# Reshaping a nanobody against RsfS

Target, the ribosomal silencing factor RsfS from Silvanigrellales: MNANTMKTTITVGDKELSHEDLAMLAIAVALDKKAVRPTAMDLRSVGAFTELFSIVSASNPRQVYAVAEAIRQFFKSRLGIMPVSVDGLESCTWVLIDYGFLFVHVFQEPTRELYQLEQLWSKAHIIPVSEEKCQELYQEVVENTNTVLSGESEFSQNSMA

Starting binder, a 116-residue nanobody: QVQLQESGGGLVQAGGSLRLSCAASGNISSSDIMGWYRQAPGKEREFVAGIIKYIISYADSVKGRFTISRDNAKNTVYLQMNSLKPEDTAVYYCAALLVSDGGKYWGQGTQVTVSS

In silico complex, binder last:
Amino acid sequence: MNANTMKTTITVGDKELSHEDLAMLAIAVALDKKAVRPTAMDLRSVGAFTELFSIVSASNPRQVYAVAEAIRQFFKSRLGIMPVSVDGLESCTWVLIDYGFLFVHVFQEPTRELYQLEQLWSKAHIIPVSEEKCQELYQEVVENTNTVLSGESEFSQNSMA
Amino acid sequence: QVQLQESGGGLVQAGGSLRLSCAASGNISSSDIMGWYRQAPGKEREFVAGIIKYIISYADSVKGRFTISRDNAKNTVYLQMNSLKPEDTAVYYCAALLVSDGGKYWGQGTQVTVSS
């Protein structure tokens, strides 16, 4: 078990992000890539310790790949979080990104309708997804990580002065 | 691209136990969703238990009495059924939802009959 799966929060700049914040952030990145039908599920109430699902739909395999890649790159570059595994990239009918505490599911819509994960875990609590709050969280993380990256810009400005 | 075969069904007295097995003929990964469903005569097929990696879900009617588990080395999923009741009588089906092709696959079913 890696250190990320044992933490209850992750620090980004001066912000603390809960596991629920990370589930919403995965959705926010997916929505930025035009995924639809976001769903967040809290499986901790069904006996799974700190397990969350983020579920989104894409229209074709190319979009499934783009959404999954955007999430992986955002989590890696902005949060320093690497997945335990990524499965399904060969066909891109269903991609599962396993972060331990969070499973991110990127589906082509027909496969999602066939699987109906929400019904399999019907006792899980559905966490309301607000696109406005997802966008706010996304921008907050970007701003906090851009400040760290922009430190190199101060060197450039100093050399011009 | 997987074939599923259930076994372990039979006739058992109320309060007894049975262990169902579901063997897969193709590759099943821990990321695939495996599940058990059941169908009593004249009723719709209903969810019993499901597993993806280490995350497990049970229907309320079986929680605390049934246990799903998986042995990836044997490509097999199990359903341990304890404290059986006559209302557990049904044909039990194994299902697999594969990440590799997005398909949903069913076994042929195994009959479980619980007498009072």

The site spanned the target's strands (Phe53, Asp87, Trp94, Asp98, Phe103), neighboring loops (Ser91, Thr93, Trp121) and helical residues (Leu114, Tyr115, Leu120). Numbering is sequential along each chain and follows no antibody scheme. All structures and binding outcomes here were computed, and none was measured.

## Design 1: p.Ile33Lys

The binder's Ile33, in CDR1, rested against target Trp94. The takeaway for p.Ile33Lys was that predicted binding deteriorated sharply. No reliable pose emerged, perhaps because a charge was ill suited to this hydrophobic patch.

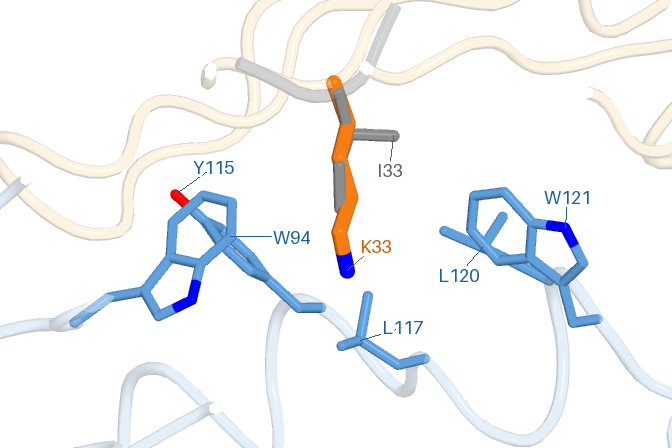
The p.Ile33Lys variant laid onto the earlier pose near target Trp94 and Leu120, with the old side chain gray, the new one orange and target residues blue. These views use one predicted model apiece and draw its polar contacts as dashes; only those that persist from model to model count as bonds in the text.

## Design 2: p.Tyr54Phe and p.Ser57Tyr

In CDR2, Tyr54 touched target Phe103 and hydrogen-bonded to the target's Gly100 backbone. The binder's Ser57 bonded to the backbone of target Leu120 and touched Trp121. For the binder carrying both substitutions, predicted association was strongly disfavored relative to the running best. Its position was uncertain, and neither change could be blamed individually.

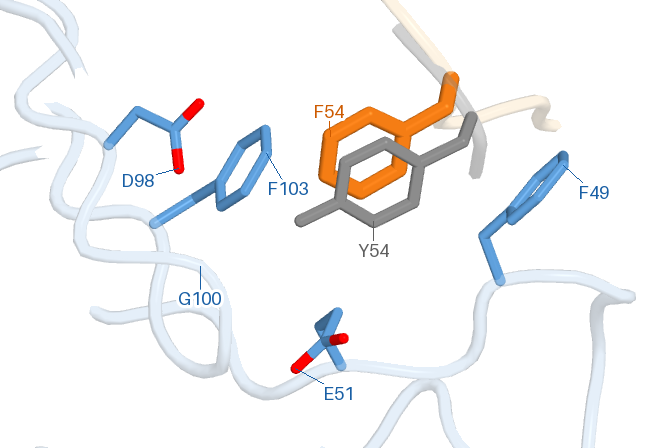
The p.Tyr54Phe substitution near target Phe49, Gly100 and Phe103.

## Design 3: p.Lys53Leu and p.Ser100Tyr

The binder's Lys53 formed a salt bridge with target Asp98, hydrogen-bonded to Ser85 and touched Phe103. In CDR3, the backbone of Ser100 bonded to target Ser91. With these substitutions, the binder was predicted to grip far worse. The model could not place it confidently. Lost charge pairing or tyrosine's bulk might have been responsible.

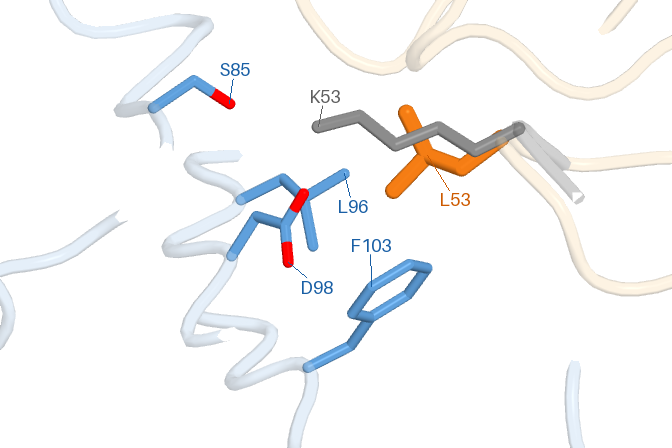
The p.Lys53Leu variant laid onto the earlier pose near target Ser85, Asp98 and Phe103.

## Design 4: p.Asp101Pro

Asp101, in CDR3, only grazed target Ser91 and Thr93. The p.Asp101Pro substitution improved predicted binding and was carried forward. Proline made equally little contact, but binder Ser100 now bonded to target Ser91 through its side chain instead of its backbone, and binder Ile33 reached target Leu120. Proline restricts backbone motion, so it may have steadied the loop.

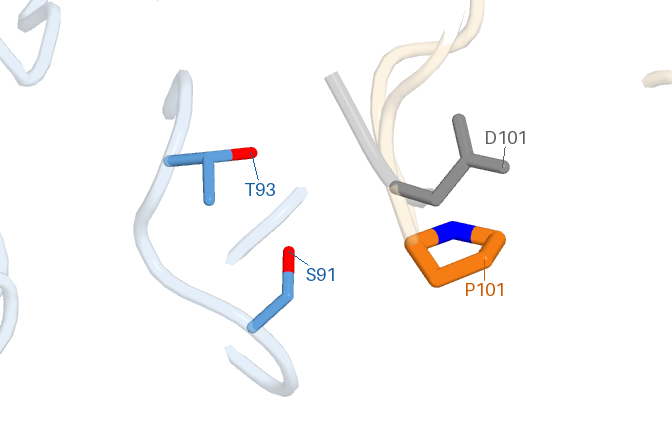
The p.Asp101Pro substitution beside target Ser91 and Thr93.

## Design 5: p.Lys53Arg

The binder's Lys53 still engaged target Ser85, Asp98 and Phe103. All told, the p.Lys53Arg variant was predicted to bind more weakly. Arginine kept those partners and added a salt bridge to target Asp87, so the contacts did not explain the decline.

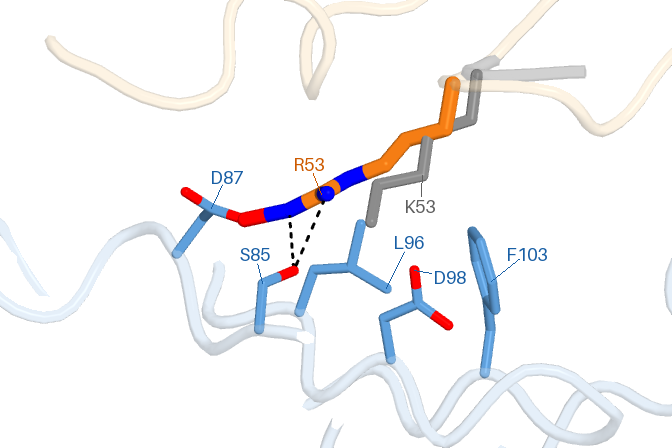
The p.Lys53Arg substitution among target Ser85, Asp87, Asp98 and Phe103.

## Design 6: p.Tyr54Arg

In the running best, Tyr54 lay against target Phe49 and hydrogen-bonded to Thr50. The takeaway for p.Tyr54Arg was better predicted binding, and it was retained. Arginine formed salt bridges with target Glu51 and Asp98, bonded to the Gly100 backbone and touched Phe103. A long, flexible side chain may have fitted here better than a ring.

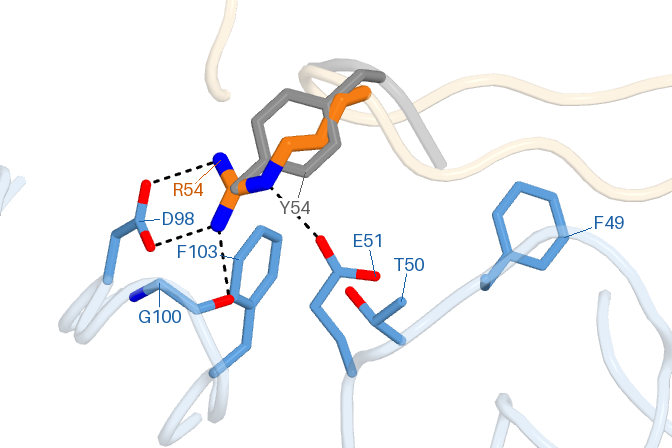
The p.Tyr54Arg substitution near target Glu51, Asp98, Gly100 and Phe103.

## Design 7: p.Ile55Val

Ile55, in CDR2, contacted target Leu43, Glu51, Phe53, Phe103 and Trp121. For the binder carrying p.Ile55Val, predicted association was favored, making it the running best. Valine kept all the aromatic partners and traded the others for target Thr50. Binder Arg54 also exchanged its bridge to target Glu51 for a hydrogen bond to Thr50. The smaller side chain possibly let the loop settle more comfortably.

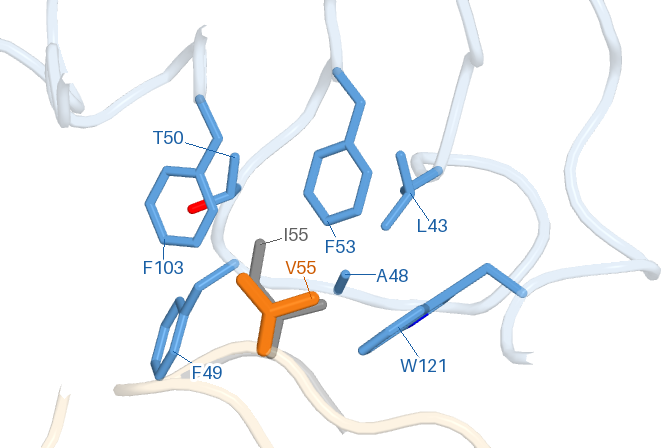
The p.Ile55Val substitution among target Thr50, Phe53, Phe103 and Trp121.

## Design 8: p.Leu97Ile

Leu97, in CDR3, leaned on target Tyr115. With p.Leu97Ile, the modelled grip was much worse. Isoleucine still touched that ring, but hydrogen bonds vanished between the binder's Leu98 backbone and target Tyr115, and between binder Ser100 and target Ser91. Branching close to the backbone may have distorted CDR3.

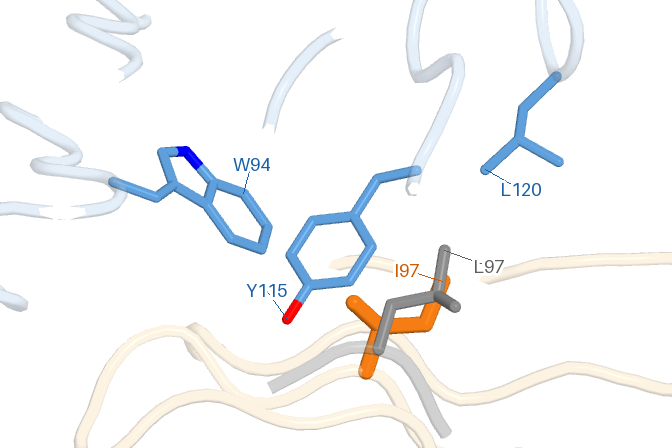
The p.Leu97Ile substitution near target Trp94, Tyr115 and Leu120.

## Design 9: p.Arg54Met

The binder's Arg54 touched target Phe49 and Phe103 and made polar contacts with Thr50, Asp98 and Gly100. The p.Arg54Met substitution left predicted binding about the same, and arginine stayed. Methionine touched only target Phe49. This suggested that the salt bridge was dispensable and that a flexible chain replacing tyrosine mattered more.

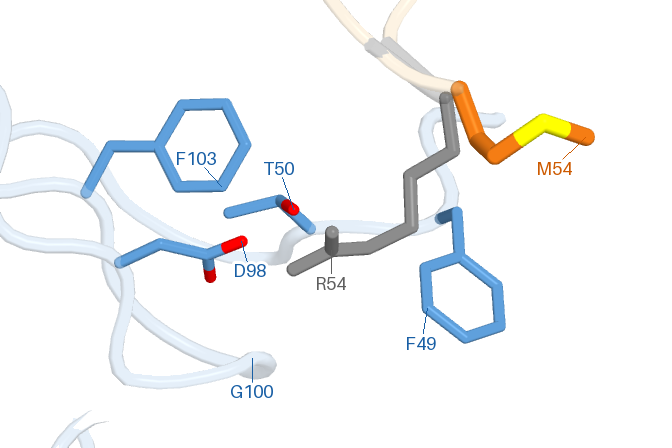
The p.Arg54Met substitution near target Phe49, Thr50 and Asp98.

## Design 10: p.Gly50Arg

Gly50, in CDR2, scarcely reached target Trp121. All told, the p.Gly50Arg variant was predicted to bind far more weakly. Arginine contacted target Leu120 and Trp121, bonding to the former's backbone. However, the binder's Phe47 lost target Leu120, its Arg54 lost target Thr50, and its Ile56 lost a backbone hydrogen bond to target Trp121. The added bulk probably crowded out existing contacts.

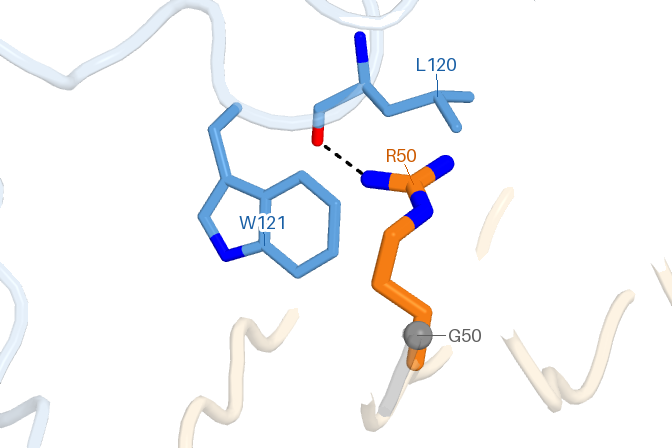
The p.Gly50Arg substitution beside target Leu120 and Trp121.

## Design 11: p.Leu97Thr

The binder's Leu97 remained against target Tyr115. The takeaway for p.Leu97Thr was a steep fall in predicted binding. Threonine kept that contact but lost the same neighboring hydrogen bonds as isoleucine. Both branch at the beta carbon, which pointed to shape more than polarity.

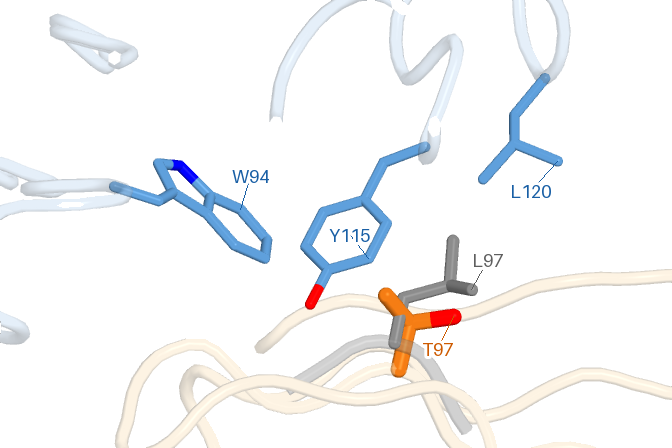
The p.Leu97Thr substitution near target Trp94, Tyr115 and Leu120.

## Design 12: p.Ser31Thr

Ser31, in CDR1, touched and hydrogen-bonded to target Asp87. For the binder carrying p.Ser31Thr, predicted association was heavily disfavored. Threonine touched target Asp87 and Leu96 without making the bond. Its extra methyl may have forced an awkward fit.

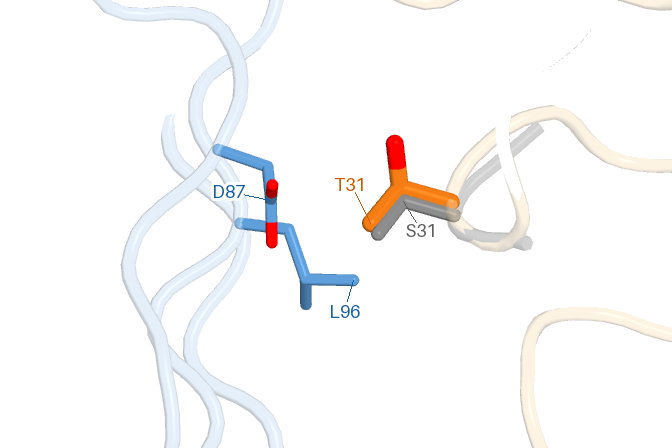
The p.Ser31Thr substitution beside target Asp87 and Leu96.

## Design 13: p.Ser31Gly and p.Leu97Pro

The binder's Ser31 engaged target Asp87, and its Leu97 engaged target Tyr115. With both substitutions, the binder was expected to grip far worse. It adopted another pose, in which glycine had no consistent partner and proline only brushed target Tyr115 and Leu120. Either change could have unseated it.

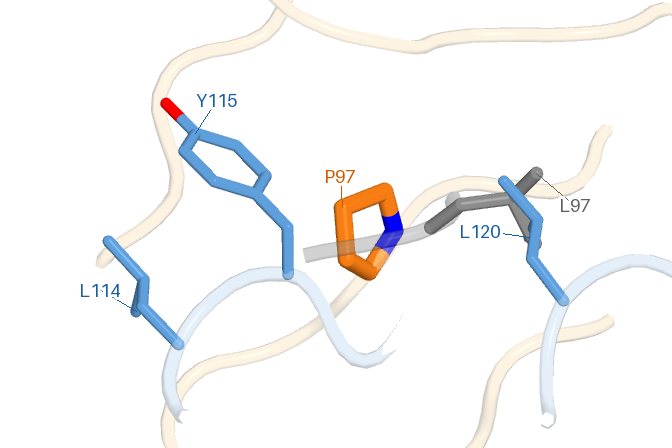
The p.Leu97Pro substitution near target Leu114, Tyr115 and Leu120, with the old binder laid onto the new pose.

## Design 14: p.Ile52Leu and p.Val99Asn

Ile52, in CDR2, nestled against target Trp94, Leu96, Phe103 and Trp121, while CDR3's Val99 touched target Asp87 and Trp94. Together, the substitutions improved predicted binding, and both were kept.

Leucine preserved its predecessor's partners. Asparagine did too, adding hydrogen bonds to the target's Gly88 and Trp94 backbones and, through its own backbone, to target Thr93. Binder Lys53 gained a salt bridge to target Asp87, and binder Gly102 a bond to target Thr93, while the binder's Ser31 and Ile56 lost their hydrogen bonds. The new polar network plausibly helped, but neither substitution was tested alone.

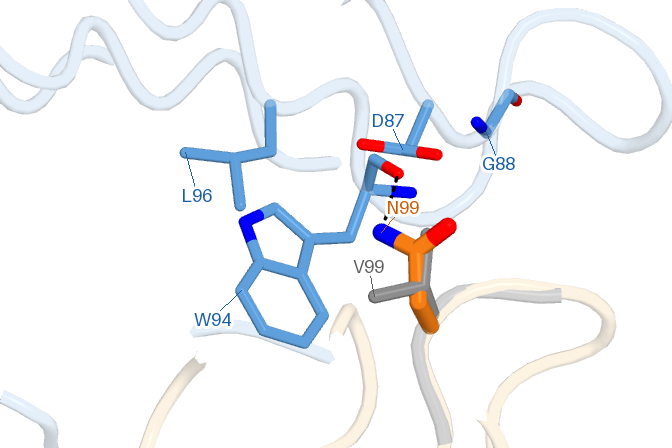
The p.Val99Asn substitution near target Asp87, Gly88 and Trp94.

## Design 15: p.Gly102Tyr

The backbone of Gly102, in CDR3, hydrogen-bonded to target Thr93. All told, the p.Gly102Tyr variant bound more weakly in the prediction. Tyrosine touched target Thr93, Thr111 and Leu114, but the backbone bond disappeared, as did binder Asn99's bonds to target Gly88 and Trp94. The loop probably needed glycine's small size or flexibility.

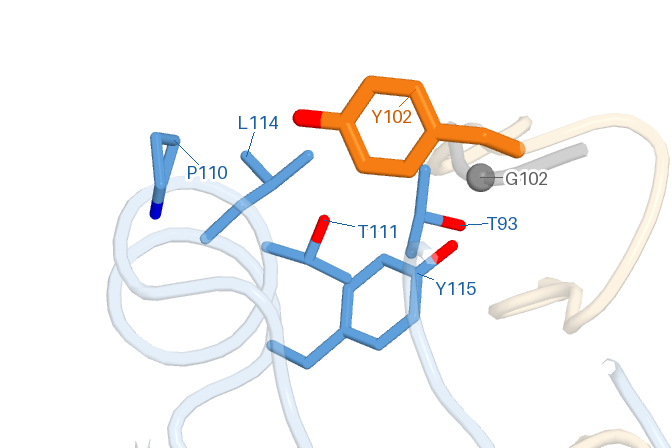
The p.Gly102Tyr substitution near target Thr93, Thr111 and Leu114.

## Design 16: p.Lys104Tyr

Lys104, in CDR3, rested on target Leu114. The takeaway for p.Lys104Tyr was that predicted binding held steady, so lysine remained. Tyrosine reached target Tyr115 as well, but binder Gly102 lost its bond to target Thr93, perhaps cancelling any gain.

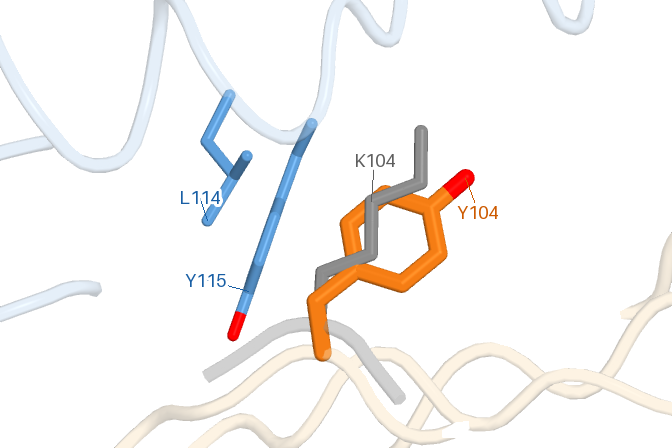
The p.Lys104Tyr substitution beside target Leu114 and Tyr115.

## What the predictions favored

Design 14 was the best overall, with a confidently modelled interface and far better predicted binding than the start. It carried p.Ile52Leu, p.Tyr54Arg, p.Ile55Val, p.Val99Asn and p.Asp101Pro.

Final sequence: QVQLQESGGGLVQAGGSLRLSCAASGNISSSDIMGWYRQAPGKEREFVAGILKRVISYADSVKGRFTISRDNAKNTVYLQMNSLKPEDTAVYYCAALLNSPGGKYWGQGTQVTVSS

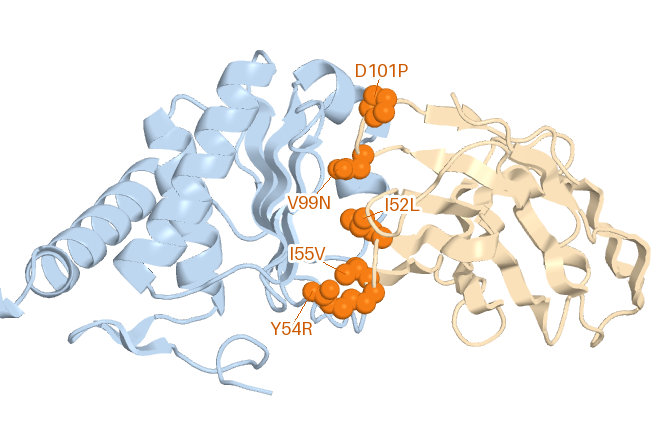
The final complex, with the target pale blue, the binder pale orange and the side chains that differ from the start as orange spheres.

The predictions favored aliphatic binder residues against the target's hydrophobic surface: Ile33 at target Trp94 and Leu120, Leu52 and Val55 at target Phe103 and Trp121, and Leu97 at target Tyr115. Beside the target's Asp87 and Asp98, they favored the binder's small Ser31 and charged Lys53. Binder position 54 accepted a long, flexible chain, charged or neutral. In CDR3, they favored Pro101 and, as half of a paired change, Asn99 bonding to the target's backbone.

They disfavored lysine at binder position 33, arginine at 53, beta-branching at 31 or 97, and bulk replacing Gly50 or Gly102. Against this target, extra contacts tended not to pay when they displaced the binder's existing backbone hydrogen bonds.